The target is a glyoxalase/fosfomycin resistance/dioxygenase domain-containing protein from an Actinomycetota bacterium.

Target sequence: MFKKLIPNLMVEDVNYTVDYYENILGCFELIATDPREGKFDWAMMRSEEADIMFQSRESLCGVIPDFKNKKIGATLVIYIEVDNVEELYNLIKNKVDIIKELNTTSYGMKEFLVRDCNGYILVFAQ

Starting minibinder sequence: NEEEKIRAFRKRYQPLYRKLYEENRKAFRVFAKADRKSTKEGISLEEAVDEVLKKYKDKLSKEEIELVLKYLEKFLELEKFLQ

Predicted complex (target, then binder):
């Protein structure tokens, strides 16, 4: 059956995206890149069991031409379950583009929403 | 109002980090480490930068240290709007 689901997000600058996720959001570690040095076309990052990939428009369009003119940050949302959402919120809330402040939903989830450096919307929830 | 001030601060914060990154990636990473330390430990950004620079002095050039201090000044000025 299906084993693992890993999103691959199109971005303009893979190197900066990696450093944003590692140093501004925190908790993501760089696992792999292509090429190994210099300007990256692709990268994979991991936080415990959560994996995410980033790929440059130029590289991705070389494989999937349909993406050539697509707007980055399109119609998906990345939902990230975290251990302590309040702690994370307090660590980063003044340093990122907050779409929605920390709140408790009607079904009891505590969450906040961030627009990342590329315009993708991330939900951090507990 | 306070919510508008916070949103304005946040909108200026990320471009300033991006500018630092474009000038020097290592200075960016050192500054980001200090910034996170400041929030996590409840110490001033000035104290956190001083501590991190002392810890990493052997791995940083004069130019990189000067850049970290330059951006410390820029971020402190930006923080005044949050007050």

All structures and changes in binding described here were computer predictions, not laboratory measurements.

The first round, Lys54Glu, left predicted affinity about the same. This position on the binder's third helix made no stable contact with the target as either lysine or glutamate, which probably explains why the charge reversal mattered so little. The starting design remained the running best.

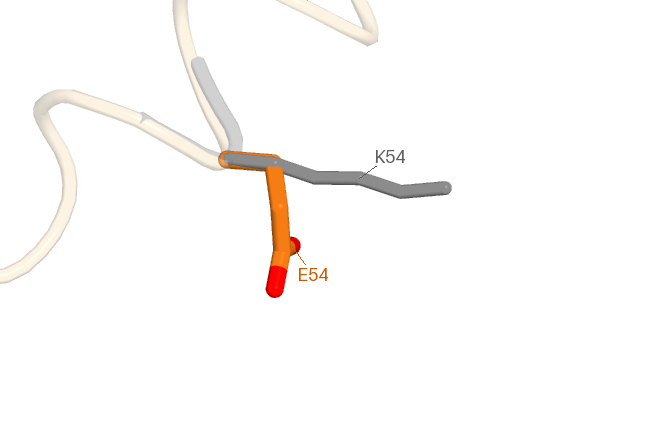
Lys54Glu, with no target residue near enough to draw; close-ups show the old side chain in gray, the new one in orange and target residues in blue. In every panel, a dashed line is a polar contact in that particular model; only those that persist from model to model count as bonds in the text.

Arg10Ile, on the first helix, brought a large predicted loss. The arginine had donated a hydrogen bond to the backbone of the target's Lys93, rested against Asn94 and Ile98, and formed a salt bridge with Glu101. Isoleucine, short and nonpolar, lay against the target's Val96 and Asp97 instead. Farther away, the binder's Arg36 gained a contact with the target's Leu91 while its Lys40 lost one, and its Asp35 lost a backbone hydrogen bond to the target's Lys95. Nonpolar contact apparently could not replace the arginine's polar links.

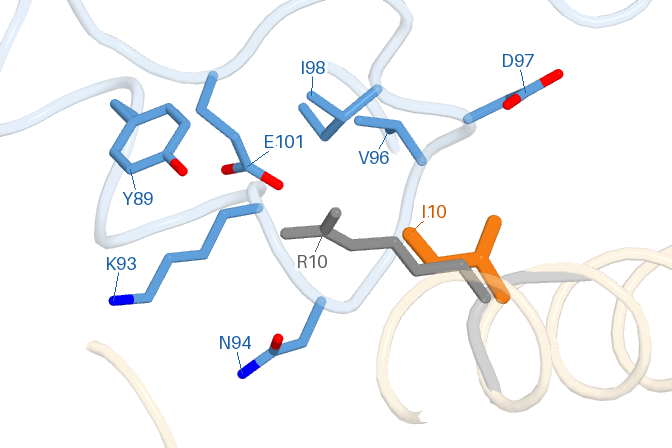
Arg10Ile with target residues Lys93, Asn94, Val96, Asp97, Ile98 and Glu101.

Tyr17Asn was predicted to strengthen binding and became the running best. The tyrosine, also on the first helix, had leaned on the target's Ile24, whereas the smaller asparagine only grazed it. No new contact accounted for the gain, although the ring may have been too bulky for the site.

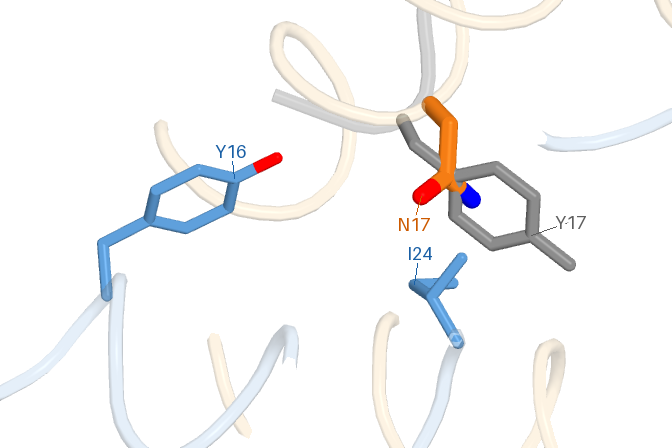
Tyr17Asn with target residues Tyr16 and Ile24.

With Tyr13Met, predicted affinity was lower, and the tyrosine stayed. Both side chains lay against the target's Lys95, but in the mutant the binder's Asp35 and Thr39 lost their hydrogen bonds to that residue. A flat, rigid ring may have held the lysine in place better than a flexible methionine could.

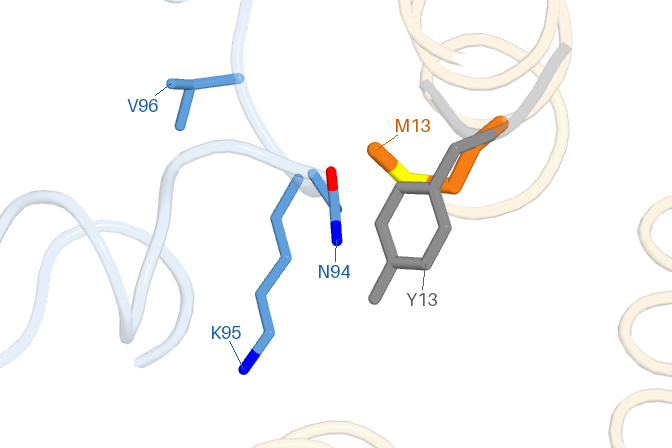
Tyr13Met with target residues Asn94, Lys95 and Val96.

Arg36Leu, on the second helix, was expected to hurt and was not kept. The arginine had brushed a broad patch of the target, from Asn23 to Cys27 along with Leu91, Ile92 and Lys95. Leucine skimmed only Asn23, Gly26 and Lys95, and the binder's Phe28 lost its contact with the target's Ile24. The long side chain's light contacts may together have helped to seat the helix.

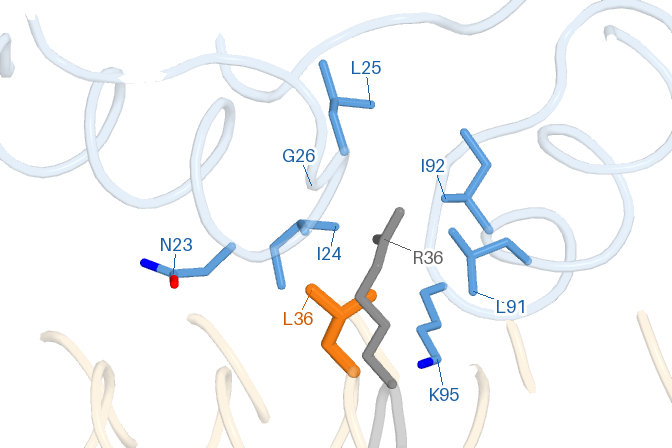
Arg36Leu with target residues Asn23 to Gly26, Leu91, Ile92 and Lys95.

The next round, Ala32Asn, gave a predicted gain and joined Tyr17Asn in the running best. Alanine, on the second helix, had sat against the target's Asn23, while asparagine made only glancing contact with Asn23 and Ile24. A modest polar side chain evidently fitted here, but the contacts did not reveal why it was favored.

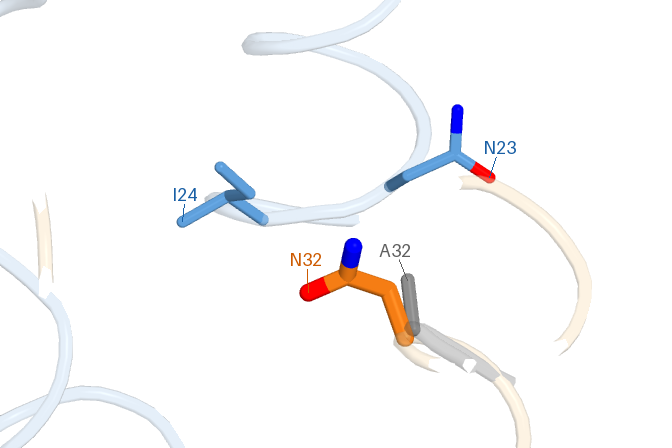
Ala32Asn with target residues Asn23 and Ile24.

Tyr21Phe was predicted to weaken binding. This first-helix tyrosine had rested on the target's Tyr16 and Asp19, forming hydrogen bonds with the backbone of Tyr16 and with Asp19. Phenylalanine kept the ring contacts and also touched the target's Asn15, but made neither hydrogen bond, and the binder's Arg29 lost its salt bridge to the target's Glu22. Since the two side chains differ only by a hydroxyl, that group appeared to be valuable, and tyrosine was retained.

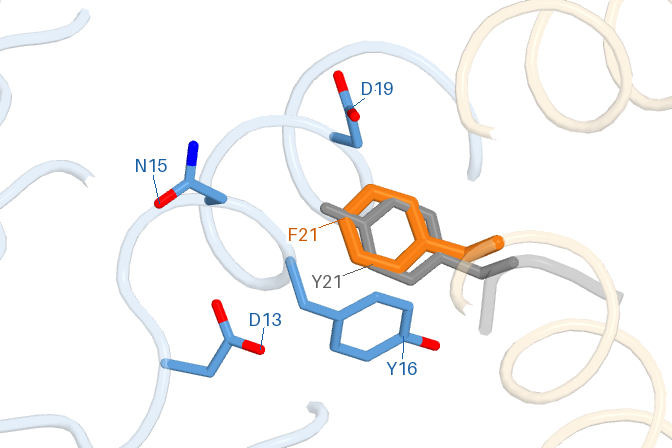
Tyr21Phe with target residues Asp13, Asn15, Tyr16 and Asp19.

Predicted affinity was much lower with Asn32Tyr, so the asparagine stayed. The ring pressed against the target's Ile24, which asparagine had hardly reached. Meanwhile the binder's Arg25 lost its close fit against the target's Asp19, and its Arg36 lost a hydrogen bond to the backbone of the target's Leu25. A bulky residue between those arginines probably disturbed the way the second helix lay on the target.

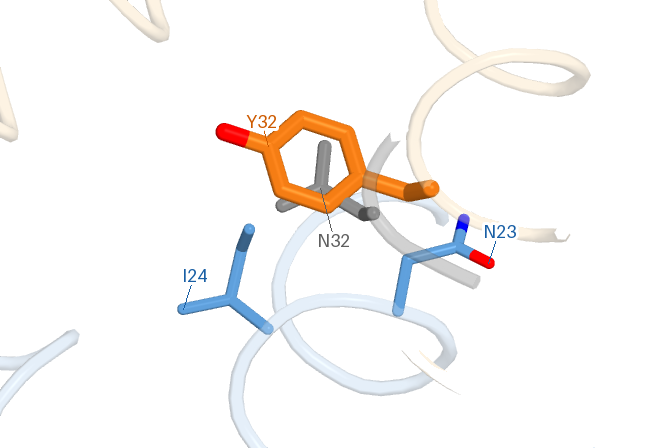
Asn32Tyr with target residues Asn23 and Ile24.

Arg29Met made no appreciable difference to predicted binding, and the running best stood. From the second helix, the arginine had formed salt bridges with the target's Asp19 and Glu22, whereas methionine merely brushed Asn23. Those bridges seemed dispensable, perhaps because exposed charges interact almost as well with water as with each other.

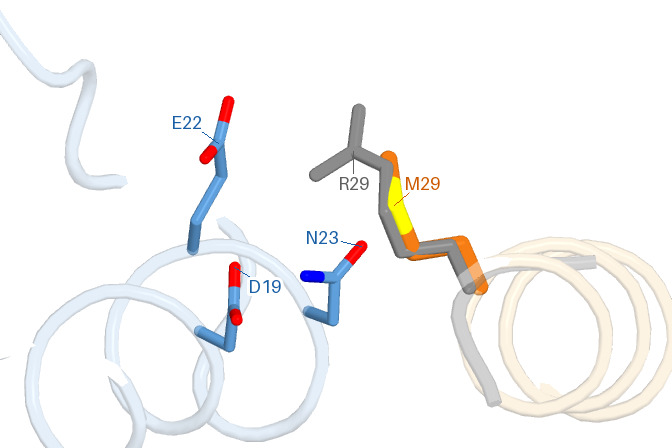
Arg29Met with target residues Asp19, Glu22 and Asn23.

Arg29Lys was likewise predicted to be neutral and was not adopted. Despite its positive charge, lysine did not reproduce the salt bridges and made only faint contact with the target's Asn23. Charged and uncharged long side chains thus served about equally well.

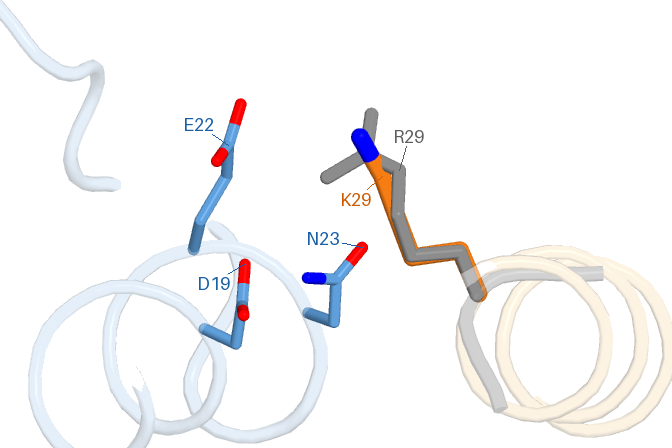
Arg29Lys with target residues Asp19, Glu22 and Asn23.

Arg10Lys was expected to hurt badly. Lysine preserved the hydrogen bond to the backbone of the target's Lys93 and the contact with Asn94, but lost Ile98 and the salt bridge to Glu101. Positive charge alone was therefore not enough. Arginine's longer reach and broad guanidinium group probably let it engage both ends of this stretch at once.

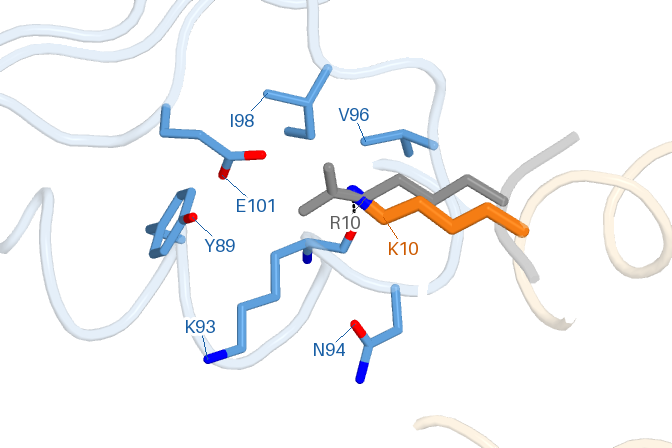
Arg10Lys with target residues Lys93, Asn94, Ile98 and Glu101.

For Arg10Glu, the outcome was a predicted loss. Glutamate gave up all of the arginine's interactions, lying instead against the target's Val96 and Asp97 and forming a hydrogen bond with the backbone of Ile98. This put its negative charge near Asp97, while the binder's Glu3 came up against the target's similarly charged Glu101. The new hydrogen bond may have offered some compensation, but the contacts did not clearly explain why reversing the charge cost less than lysine or isoleucine had.

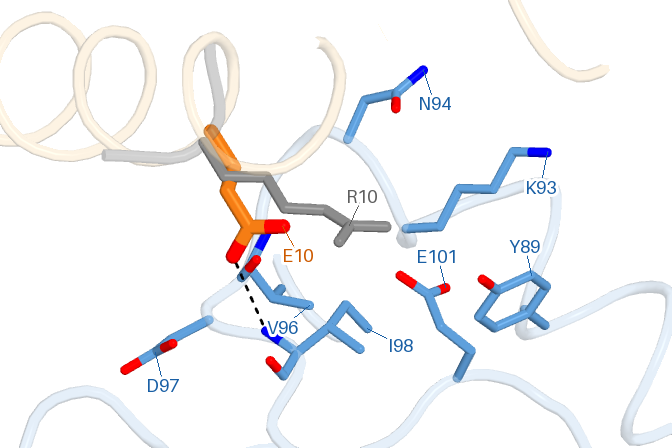
Arg10Glu with target residues Lys93, Asn94, Val96, Asp97, Ile98 and Glu101.

Tyr13Glu was predicted to weaken binding sharply. The tyrosine had lain against the target's Lys95, and although a glutamate might in principle pair with that lysine, the mutant could not be placed reliably on the target, so its contacts were unknown. Together with the methionine result, this suggested that the site preferred an aromatic surface to either a flexible chain or an opposite charge.

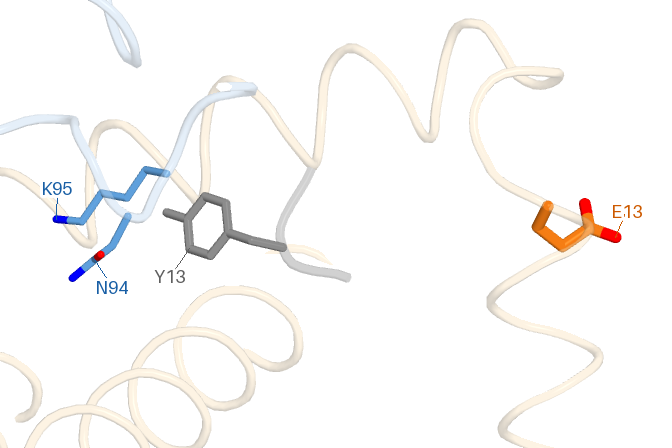
Tyr13Glu, laid onto the earlier design's pose, with target residues Asn94 and Lys95.

Arg18Glu lowered predicted affinity and was set aside. On the first helix, the arginine had formed a salt bridge with the target's Asp13 and touched Tyr16. Glutamate kept only the Tyr16 contact. A negative charge was plausibly unwelcome near a part of the target that carried Asp13 and Asp19.

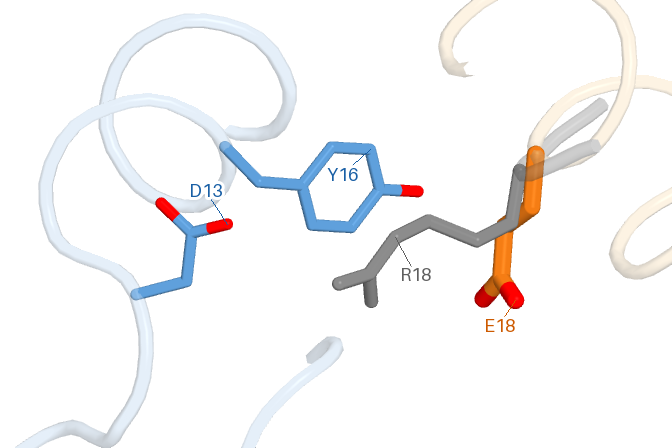
Arg18Glu with target residues Asp13 and Tyr16.

A large predicted loss followed from Arg29Gly. The salt bridges to the target's Asp19 and Glu22 gave way to a marginal contact with Asp19, and the binder's Arg36 lost its hydrogen bond to the backbone of the target's Leu25. Methionine and lysine had shed the same bridges without penalty, so the likelier cause was glycine itself, which lacks a side chain and tends to destabilize helices.

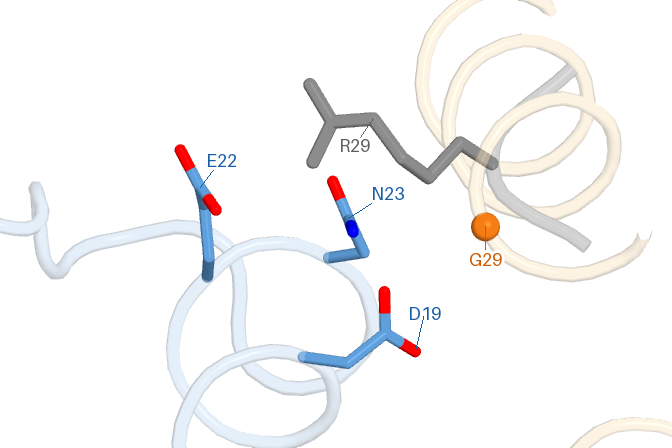
Arg29Gly with target residues Asp19, Glu22 and Asn23.

Predicted affinity was essentially unchanged by Arg18Lys, and arginine remained in the running best. Like glutamate, lysine kept the contact with the target's Tyr16 and lacked the salt bridge to Asp13. Their different outcomes suggested that the sign of the charge mattered more than that particular ion pair.

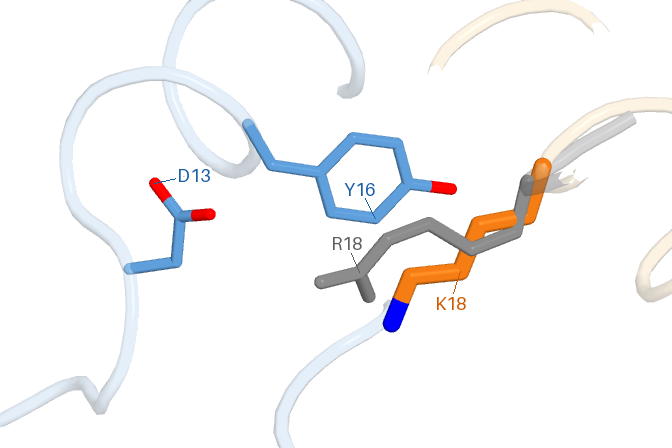
Arg18Lys with target residues Asp13 and Tyr16.

Arg10Gln produced a steep predicted loss. Much as lysine had, glutamine retained the hydrogen bond to the backbone of the target's Lys93 and the contact with Asn94, while losing Ile98 and Glu101. None of the replacements at this position had reproduced the Glu101 salt bridge, and none had matched arginine.

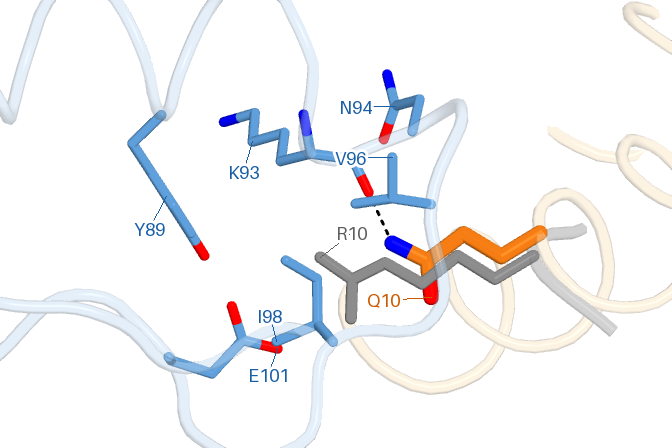
Arg10Gln with target residues Lys93, Asn94, Ile98 and Glu101.

Gln14Ile was expected to help and was carried into the running best. Glutamine, on the first helix, had been resting against the target's Val96 and Asp97. Isoleucine kept both contacts and added Lys95. Its branched hydrocarbon probably fitted this loop more snugly, with no polar amide to strip of water on binding.

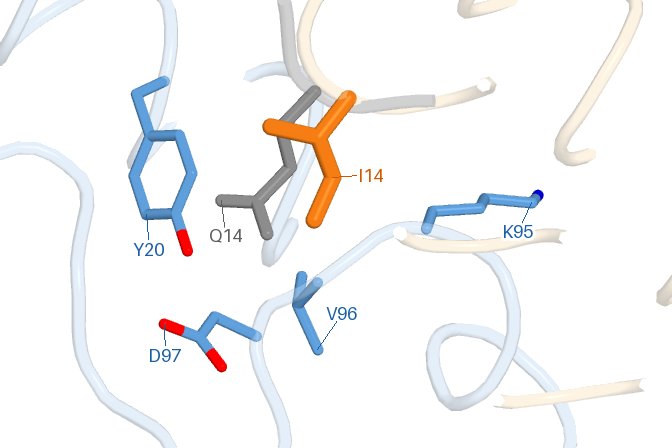
Gln14Ile with target residues Tyr20, Lys95, Val96 and Asp97.

With Asp35Tyr, predicted affinity was far lower, and the aspartate was kept. It had reached from the second helix to form a salt bridge with the target's Lys95, whereas tyrosine simply lay against the lysine. With the binder's Tyr13 and Ile14 already flanking that residue, a countercharge was probably more useful than another ring, and the added bulk may also have crowded the site.

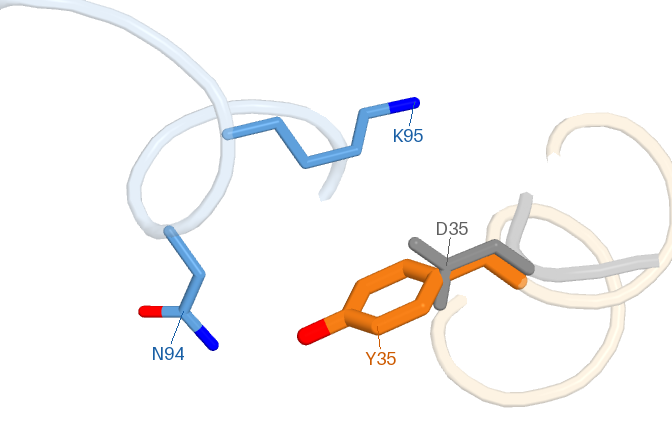
Asp35Tyr with target residues Asn94 and Lys95.

The best design overall combined Tyr17Asn, Ala32Asn and Gln14Ile. Its interface was modelled with confidence, and its predicted affinity was much higher than that of the starting design.

Final sequence: NEEEKIRAFRKRYIPLNRKLYEENRKAFRVFNKADRKSTKEGISLEEAVDEVLKKYKDKLSKEEIELVLKYLEKFLELEKFLQ

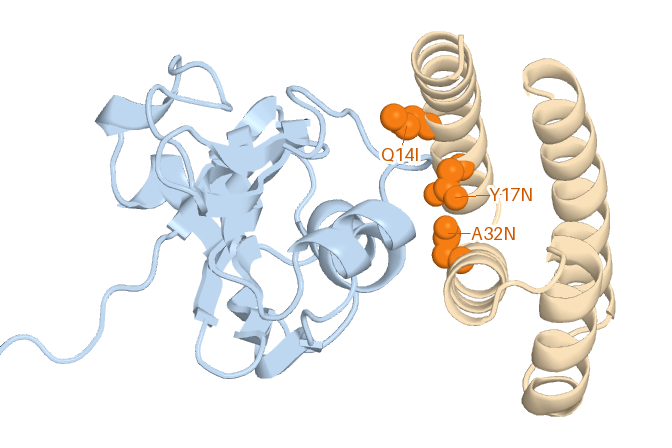
The final complex, with the target in pale blue, the binder in pale orange and the side chains that differ from the start as orange spheres.

The predictions favored a binder that engaged two regions of this target. Along the stretch from Lys93 to Glu101, they called for arginine at binder position 10, linking the target's Lys93 backbone to Glu101. Around the target's Lys95, they favored an aromatic ring at binder position 13, a branched nonpolar side chain at 14 and a small acidic one at 35. The binder's Phe9, Thr39 and Lys40 also made contacts nearby but were never varied.

Along the target's helix from Asn15 to Leu25, the predictions favored tyrosine with its hydroxyl at binder position 21, a positive charge at 18, arginine at 36 and compact asparagines at 17 and 32. Position 29 accepted arginine, lysine or methionine, while the binder's Arg25 and Phe28 touched this helix but went untested. The changes to avoid, by these predictions, were replacing the binder's Arg10 or Tyr13, placing bulky rings at 17, 32 or 35, introducing a negative charge at 18, and putting glycine at 29.